Mutating a helical minibinder against a glutathione S-transferase-like protein

The target was a glutathione S-transferase-like protein from Betaproteobacteria: MKPLIRFFFRTLRILLGPVMLMKERLSRPAALRRSAEQQAEVDSQCNGLVLYQFKTCPFCIKVRQEMHRLSLPIARLDAQHDALNRTALLQGSGAAKVPCLKITSADGSVQWLTESGAIIDHLRGRFAV

The starting binder had 63 residues: PSKEEMKKIVSEISKILIFIALEGMAEIAKEAKEGDFSEEDKKEILKKLTELMVMLAKLALPI

Predicted starting complex, target first:
Amino acid sequence: MKPLIRFFFRTLRILLGPVMLMKERLSRPAALRRSAEQQAEVDSQCNGLVLYQFKTCPFCIKVRQEMHRLSLPIARLDAQHDALNRTALLQGSGAAKVPCLKITSADGSVQWLTESGAIIDHLRGRFAV
Amino acid sequence: PSKEEMKKIVSEISKILIFIALEGMAEIAKEAKEGDFSEEDKKEILKKLTELMVMLAKLALPI
């Protein structure tokens, strides 16, 4: 690929990233409040959840905004710059695509949920009041 | 600056970046169609253009 084209894409990502992150913070929704006991149960269930993401991916931002709205402390793993996380994502979900939610059930079984809409629907169905 | 002023500033910066990005993307798309790119290079350019279009669409939404 021609160097000028590579430079264009790289420069634009450098400029767009910070703007997208500022926009996410400025548009952050109000978080759901729960009783301390209800929130402790939610936090316990979130221990079995991991989000594979790129920080500036628009679909990942959409999922992170929903996680904030629902007060879900789900761990977030970088699949953009961490090769181990990217390999684990590919082997588990079948594609190196983000966002992807890794769901580990109490019996140790693992589900890999792709597509931001499906992830959001799962979180809403499981944790919404 | 107030939160409302910050939203205005980010919105104006977003418009400028979208304009510049679309102009550059149009040039790259034209060159990819007419140029001496390998099929692998054309595929990579299309992927990057698609990813960038998604980013721009999200950036164009109001705060």

The site was largely helical and hydrophobic, running from target Ile5, Phe8 and Phe9 through Leu12, Leu16 and Val19 to Leu26. Target Arg13 and Lys23 offered polar partners, while Pro58 and Phe59 added further nonpolar surface. The binder covered this site with two helices and adjoining loops.

All structures and effects described here came from computation, with no experimental measurement. Each variant was built on and compared with the baseline, meaning the best design up to that point.

Due to I13V and L61F, the predicted interaction was undermined. Binder Ile13 had grazed target Val19, and the backbone of binder Leu61 had hydrogen-bonded to target Lys23. The variant could not be placed reliably on the target, so its contacts offered no explanation. The starting design remained the baseline.

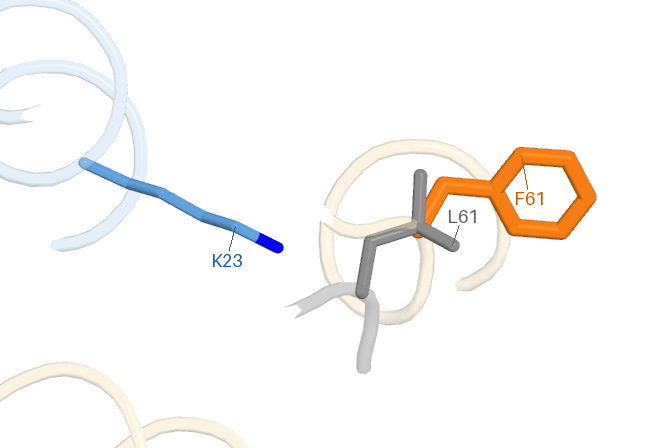
L61F is shown near target Lys23, with the old side chain in gray, the new one in orange and the target in blue. Throughout, dashed lines are the polar contacts of just the one model drawn; some don't hold up in repeat predictions, and the text doesn't count them.

When it came to L49M and I63F, predicted binding got better. Binder Met49 lay against target Phe9, as leucine had, and binder Phe63 kept the contacts with target Lys23, Leu26 and Ser27. Elsewhere, binder Glu44 and Ile45 picked up target Met1 and Ile5, respectively. A flexible methionine or a broader ring may have fitted the same surfaces more closely. Both mutations entered the baseline.

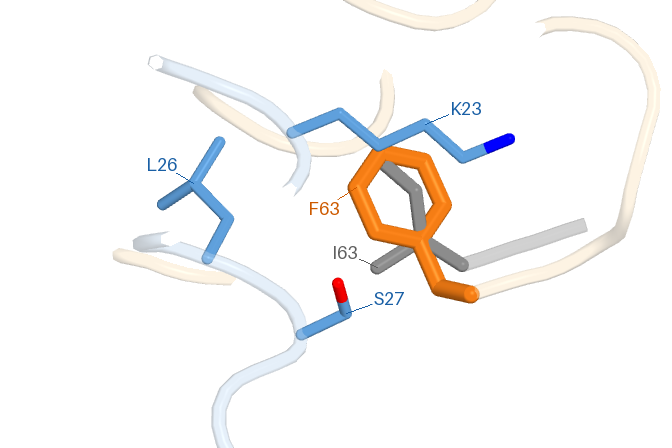
I63F is shown with target Lys23, Leu26 and Ser27.

A21V and K48E rendered the binder far less sticky in the prediction. Binder Ala21 had sat just within reach of target Phe8 and Leu12, and binder Lys48 had rested on target Phe9. No dependable structure emerged. Branched valine may have crowded a tight space, or the charge reversal may have been costly. Neither was kept.

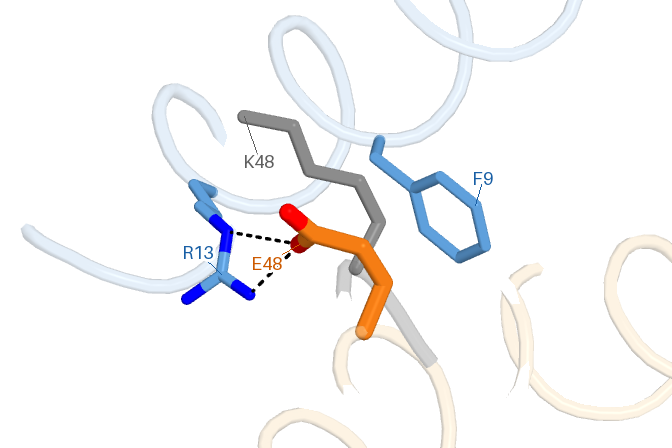
K48E is shown with target Phe9 and Arg13.

With I20L and K48N, the binder was predicted to bind about as strongly as the baseline. Binder position 20 still brushed target Phe8 but no longer Leu12. Binder Asn48 stayed against target Phe9 and added a hydrogen bond to Arg13, while binder Met6 reached target Met22. These additions brought no net benefit, and the baseline stood.

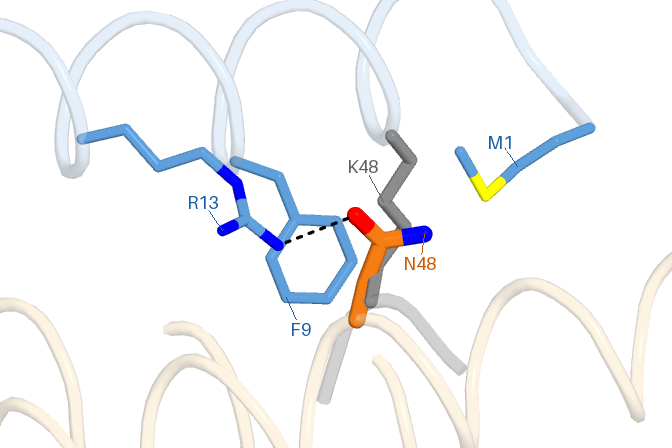
K48N is shown with target Met1, Phe9 and Arg13.

The L17W and G24I variant was expected to show far weaker binding than the baseline. Binder Leu17 had nestled among target Leu15, Leu16 and Val19, and binder Gly24 had lightly touched target Phe8. Both mutations added considerable bulk to the first helix, which suggested crowding, although there was no trustworthy model of the complex to confirm it. The pair was dropped.

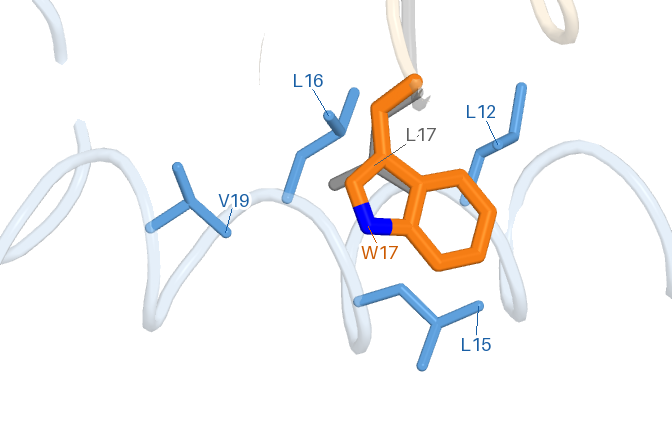
L17W is shown with target Leu12, Leu15, Leu16 and Val19.

Owing to I28S and E51D, the modelled interaction was weakened. Binder Ile28 had packed against target Ile5, Phe8 and Phe9, which the small, polar serine only skimmed. Binder Asp51 kept the charge of glutamate but lost the salt bridge to target Arg13, plausibly for lack of reach. Binder Met25 and Leu59 also let go of target Phe8 and Met20, respectively. Either mutation could have been responsible, and neither was retained.

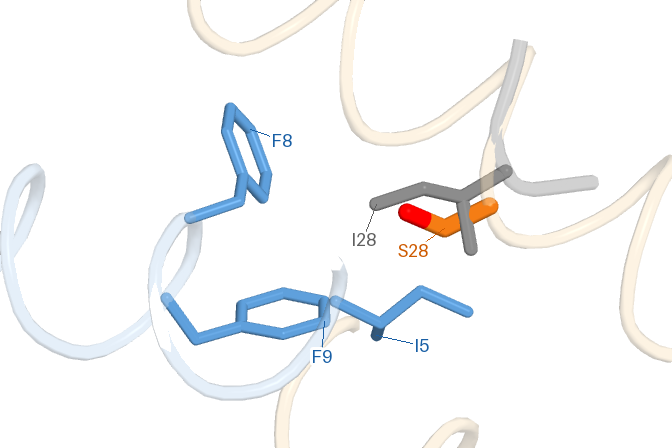
I28S is shown with target Ile5, Phe8 and Phe9.

As for L17F and L56V, predicted binding got worse. Binder Phe17 touched target Leu15, Leu16 and Val19, just as leucine had, whereas shortening binder Leu56 to valine removed its contact with target Leu16. That gap in the hydrophobic packing was a possible cause, as was an awkward fit of the ring. The baseline was unchanged.

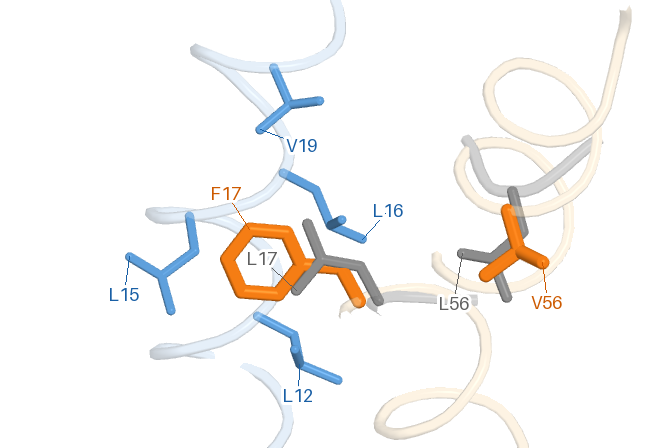
L17F and L56V are shown with target Leu12, Leu15, Leu16 and Val19.

K48N and L61Q made the modelled binder far stickier toward the target. Binder Asn48 again preserved the contact with target Phe9 and hydrogen-bonded to Arg13. A neutral amide can accept a hydrogen bond from arginine, whereas lysine carries a like charge. Binder Gln61 kept the backbone hydrogen bond to target Lys23. Since K48N had made no net difference alongside I20L, either Gln61 helped in a way the contacts did not reveal, or Leu20 had masked a benefit. K48N and L61Q were carried forward together.

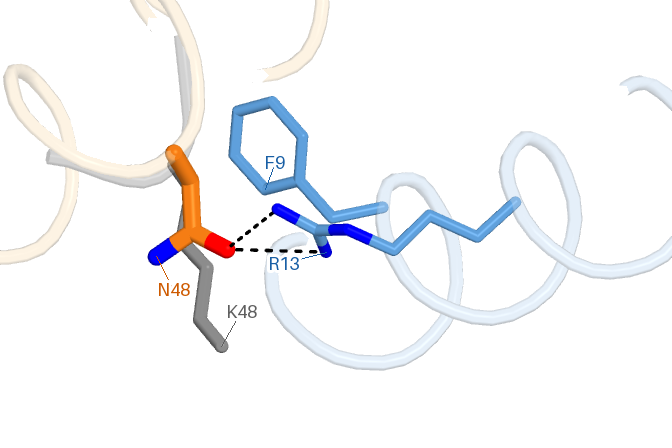
K48N is shown with target Phe9 and Arg13.

Evaluated next, E31W and I45L gave predicted binding about as strong as that of the new baseline. Binder Glu31 had no consistent partner in this comparison, while tryptophan reached target Leu4 and Ile5. Binder position 45 traded target Ile5 for Met1 and Phe9, and binder Met25 also met Phe9. Extra hydrophobic contact at this end of the site gave no clear advantage, and the pair was set aside.

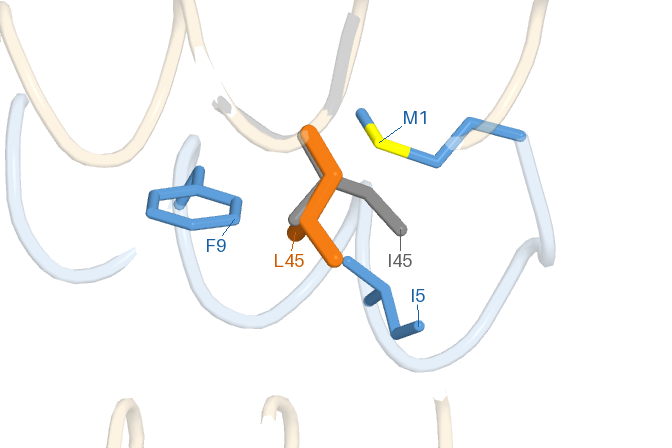
I45L is shown with target Met1, Ile5 and Phe9.

The L59V variant was expected to bind more weakly than the baseline. Binder Val59 retained the packing against target Val19 and Met20 and the backbone hydrogen bond to Lys23, and it added Leu16. Binder Val10 and Met55 gained target Lys23 and Arg13, respectively, but binder Leu17 lost target Val19. That loss, or the lower helix propensity of valine, may have outweighed the new contacts. Leucine stayed.

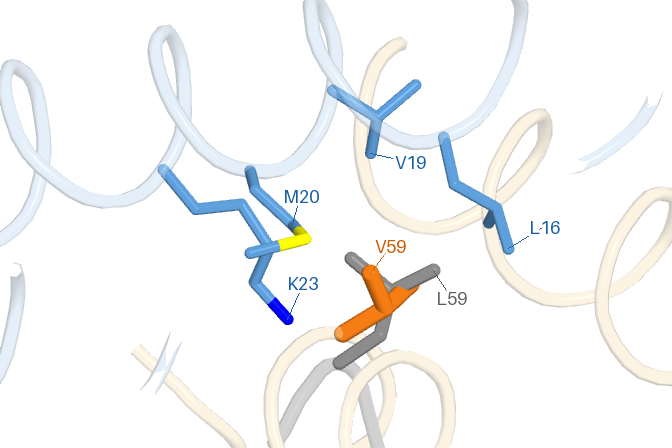
L59V is shown with target Leu16, Val19, Met20 and Lys23.

Due to K58Y, the predicted interaction was reinforced. Binder Lys58 had leaned on target Met20 and Pro58. Tyrosine kept both and extended the packing to target Lys23 and Ile61. Its backbone hydrogen-bonded to target Lys23, and its side chain to the backbone of target Glu24. A broad ring tipped with a hydroxyl seemed well suited to a nonpolar patch bordered by accessible backbone. This single mutation joined the baseline.

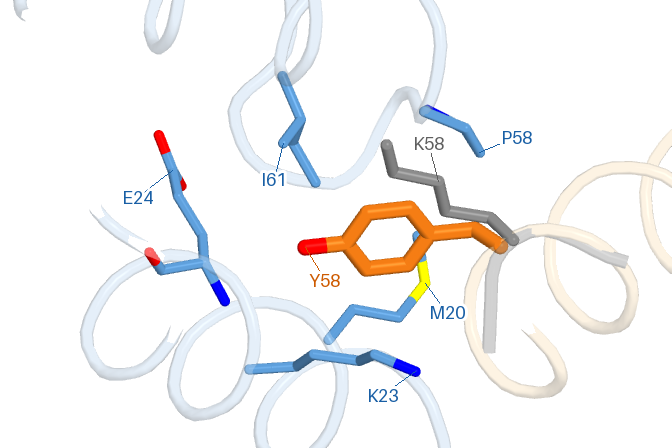
K58Y is shown with target Met20, Lys23, Glu24, Pro58 and Ile61.

When it came to E31A and V54A, computed binding stayed about where it was. Binder Glu31 formed a salt bridge with target Lys2 in the current baseline, and alanine removed it. Binder Ala54 only grazed target Pro58 and Phe59, where valine had packed. These contacts appeared dispensable, but the alanines were not adopted.

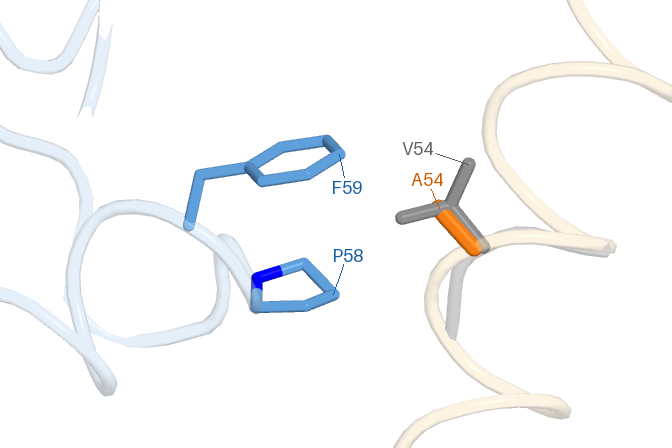
V54A is shown with target Pro58 and Phe59.

E44N and Y58I rendered the binder much less sticky in the calculation. Binder Glu44 had lain against target Met1 and formed a salt bridge with Arg6, while asparagine merely brushed Met1. Binder Ile58 held on to target Met20 and Pro58 and the backbone bond to Lys23. However, it lost the packing against target Lys23 and Ile61 and the hydrogen bond to Glu24. Losses at both positions probably contributed, and the variant was discarded.

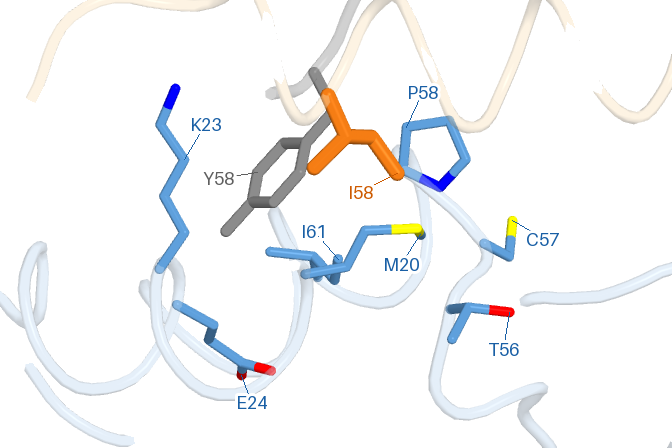
Y58I is shown with target Met20, Lys23, Glu24, Pro58 and Ile61.

With K7V and I45F, the binder was computed to bind roughly as strongly as the baseline. Binder Val7 touched target Leu26, as lysine had. Binder position 45 moved from target Met1 and Ile5 to Phe9. Binder Met25 gained that same phenylalanine as Met49 lost it, binder Leu52 gained target Leu16, and binder Phe37 lost target Lys2. The packing seemed merely redistributed, and the baseline was kept.

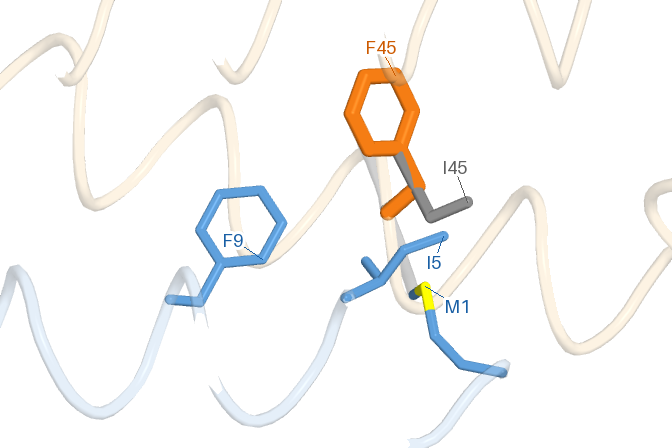
I45F is shown with target Met1, Ile5 and Phe9.

The I45V and E51Q variant was expected to show binding on par with the baseline. Binder Val45 kept target Met1 but gave up Ile5. Binder Gln51 replaced the salt bridge to target Arg13 with a hydrogen bond. Set beside the earlier aspartate, this hinted that reach mattered more than charge, though neither substitution was tested alone. The pair was not carried forward.

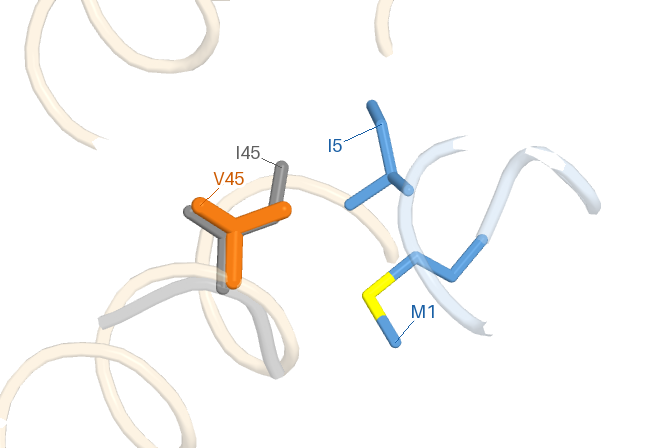
I45V is shown with target Met1 and Ile5.

As a result of K7Y and Y58D, the predicted interaction was undermined. Binder Tyr7 kept the contact with target Leu26 and added a hydrogen bond to its backbone, while binder Val10 and Leu59 gained target Lys23 and Leu16, respectively. Binder Asp58 retained the same contacts as isoleucine had, again giving up the packing against target Lys23 and Ile61 and the bond to Glu24. Losing the ring there probably outweighed the gains, and both mutations were rejected.

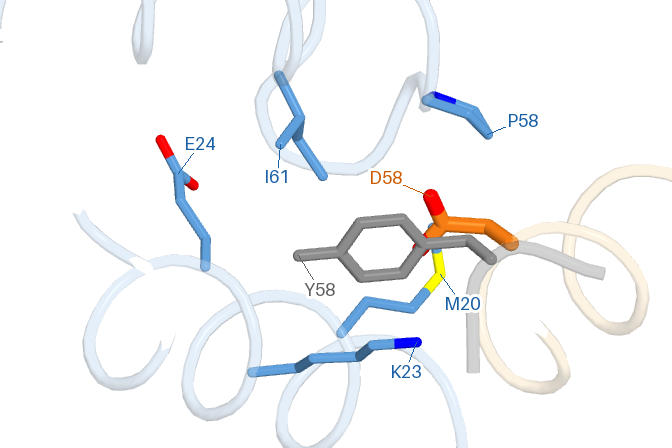
Y58D is shown with target Met20, Lys23, Glu24, Pro58 and Ile61.

The best design overall carried K48N, L49M, K58Y, L61Q and I63F, and was predicted to bind far better than the start: PSKEEMKKIVSEISKILIFIALEGMAEIAKEAKEGDFSEEDKKEILKNMTELMVMLAYLAQPF

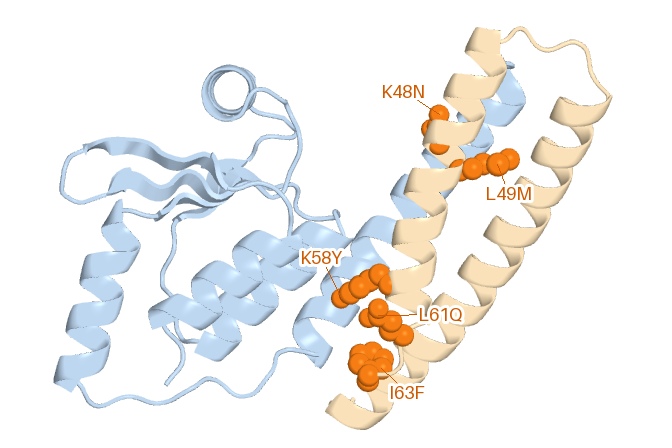
The final complex is shown with the target in pale blue, the binder in pale orange and the side chains that differ from the start as orange spheres.

Taken together, the predictions favored a closely fitted hydrophobic face, with binder Leu17, Leu56 and Leu59 covering the region around target Leu16 and Val19, and binder Ile28 against target Ile5, Phe8 and Phe9. The clearest single preference was for tyrosine at binder position 58, where it combined packing with hydrogen bonding. Binder Asn48 with Gln61, and Met49 with Phe63, were favored as pairs. The preferred designs also offered polar partners to target Arg6 and Arg13, from binder Glu44, Asn48 and a long side chain at position 51.

Binder positions 7, 31, 45 and 54 appeared tolerant of the changes tried. The predictions argued against valine at binder position 59 and, on the less direct evidence of paired mutations, against extra bulk at 17, 21 and 24, shorter side chains at 28, 44, 51 and 56, a negative charge at 48, I13V combined with L61F, and loss of the tyrosine at 58.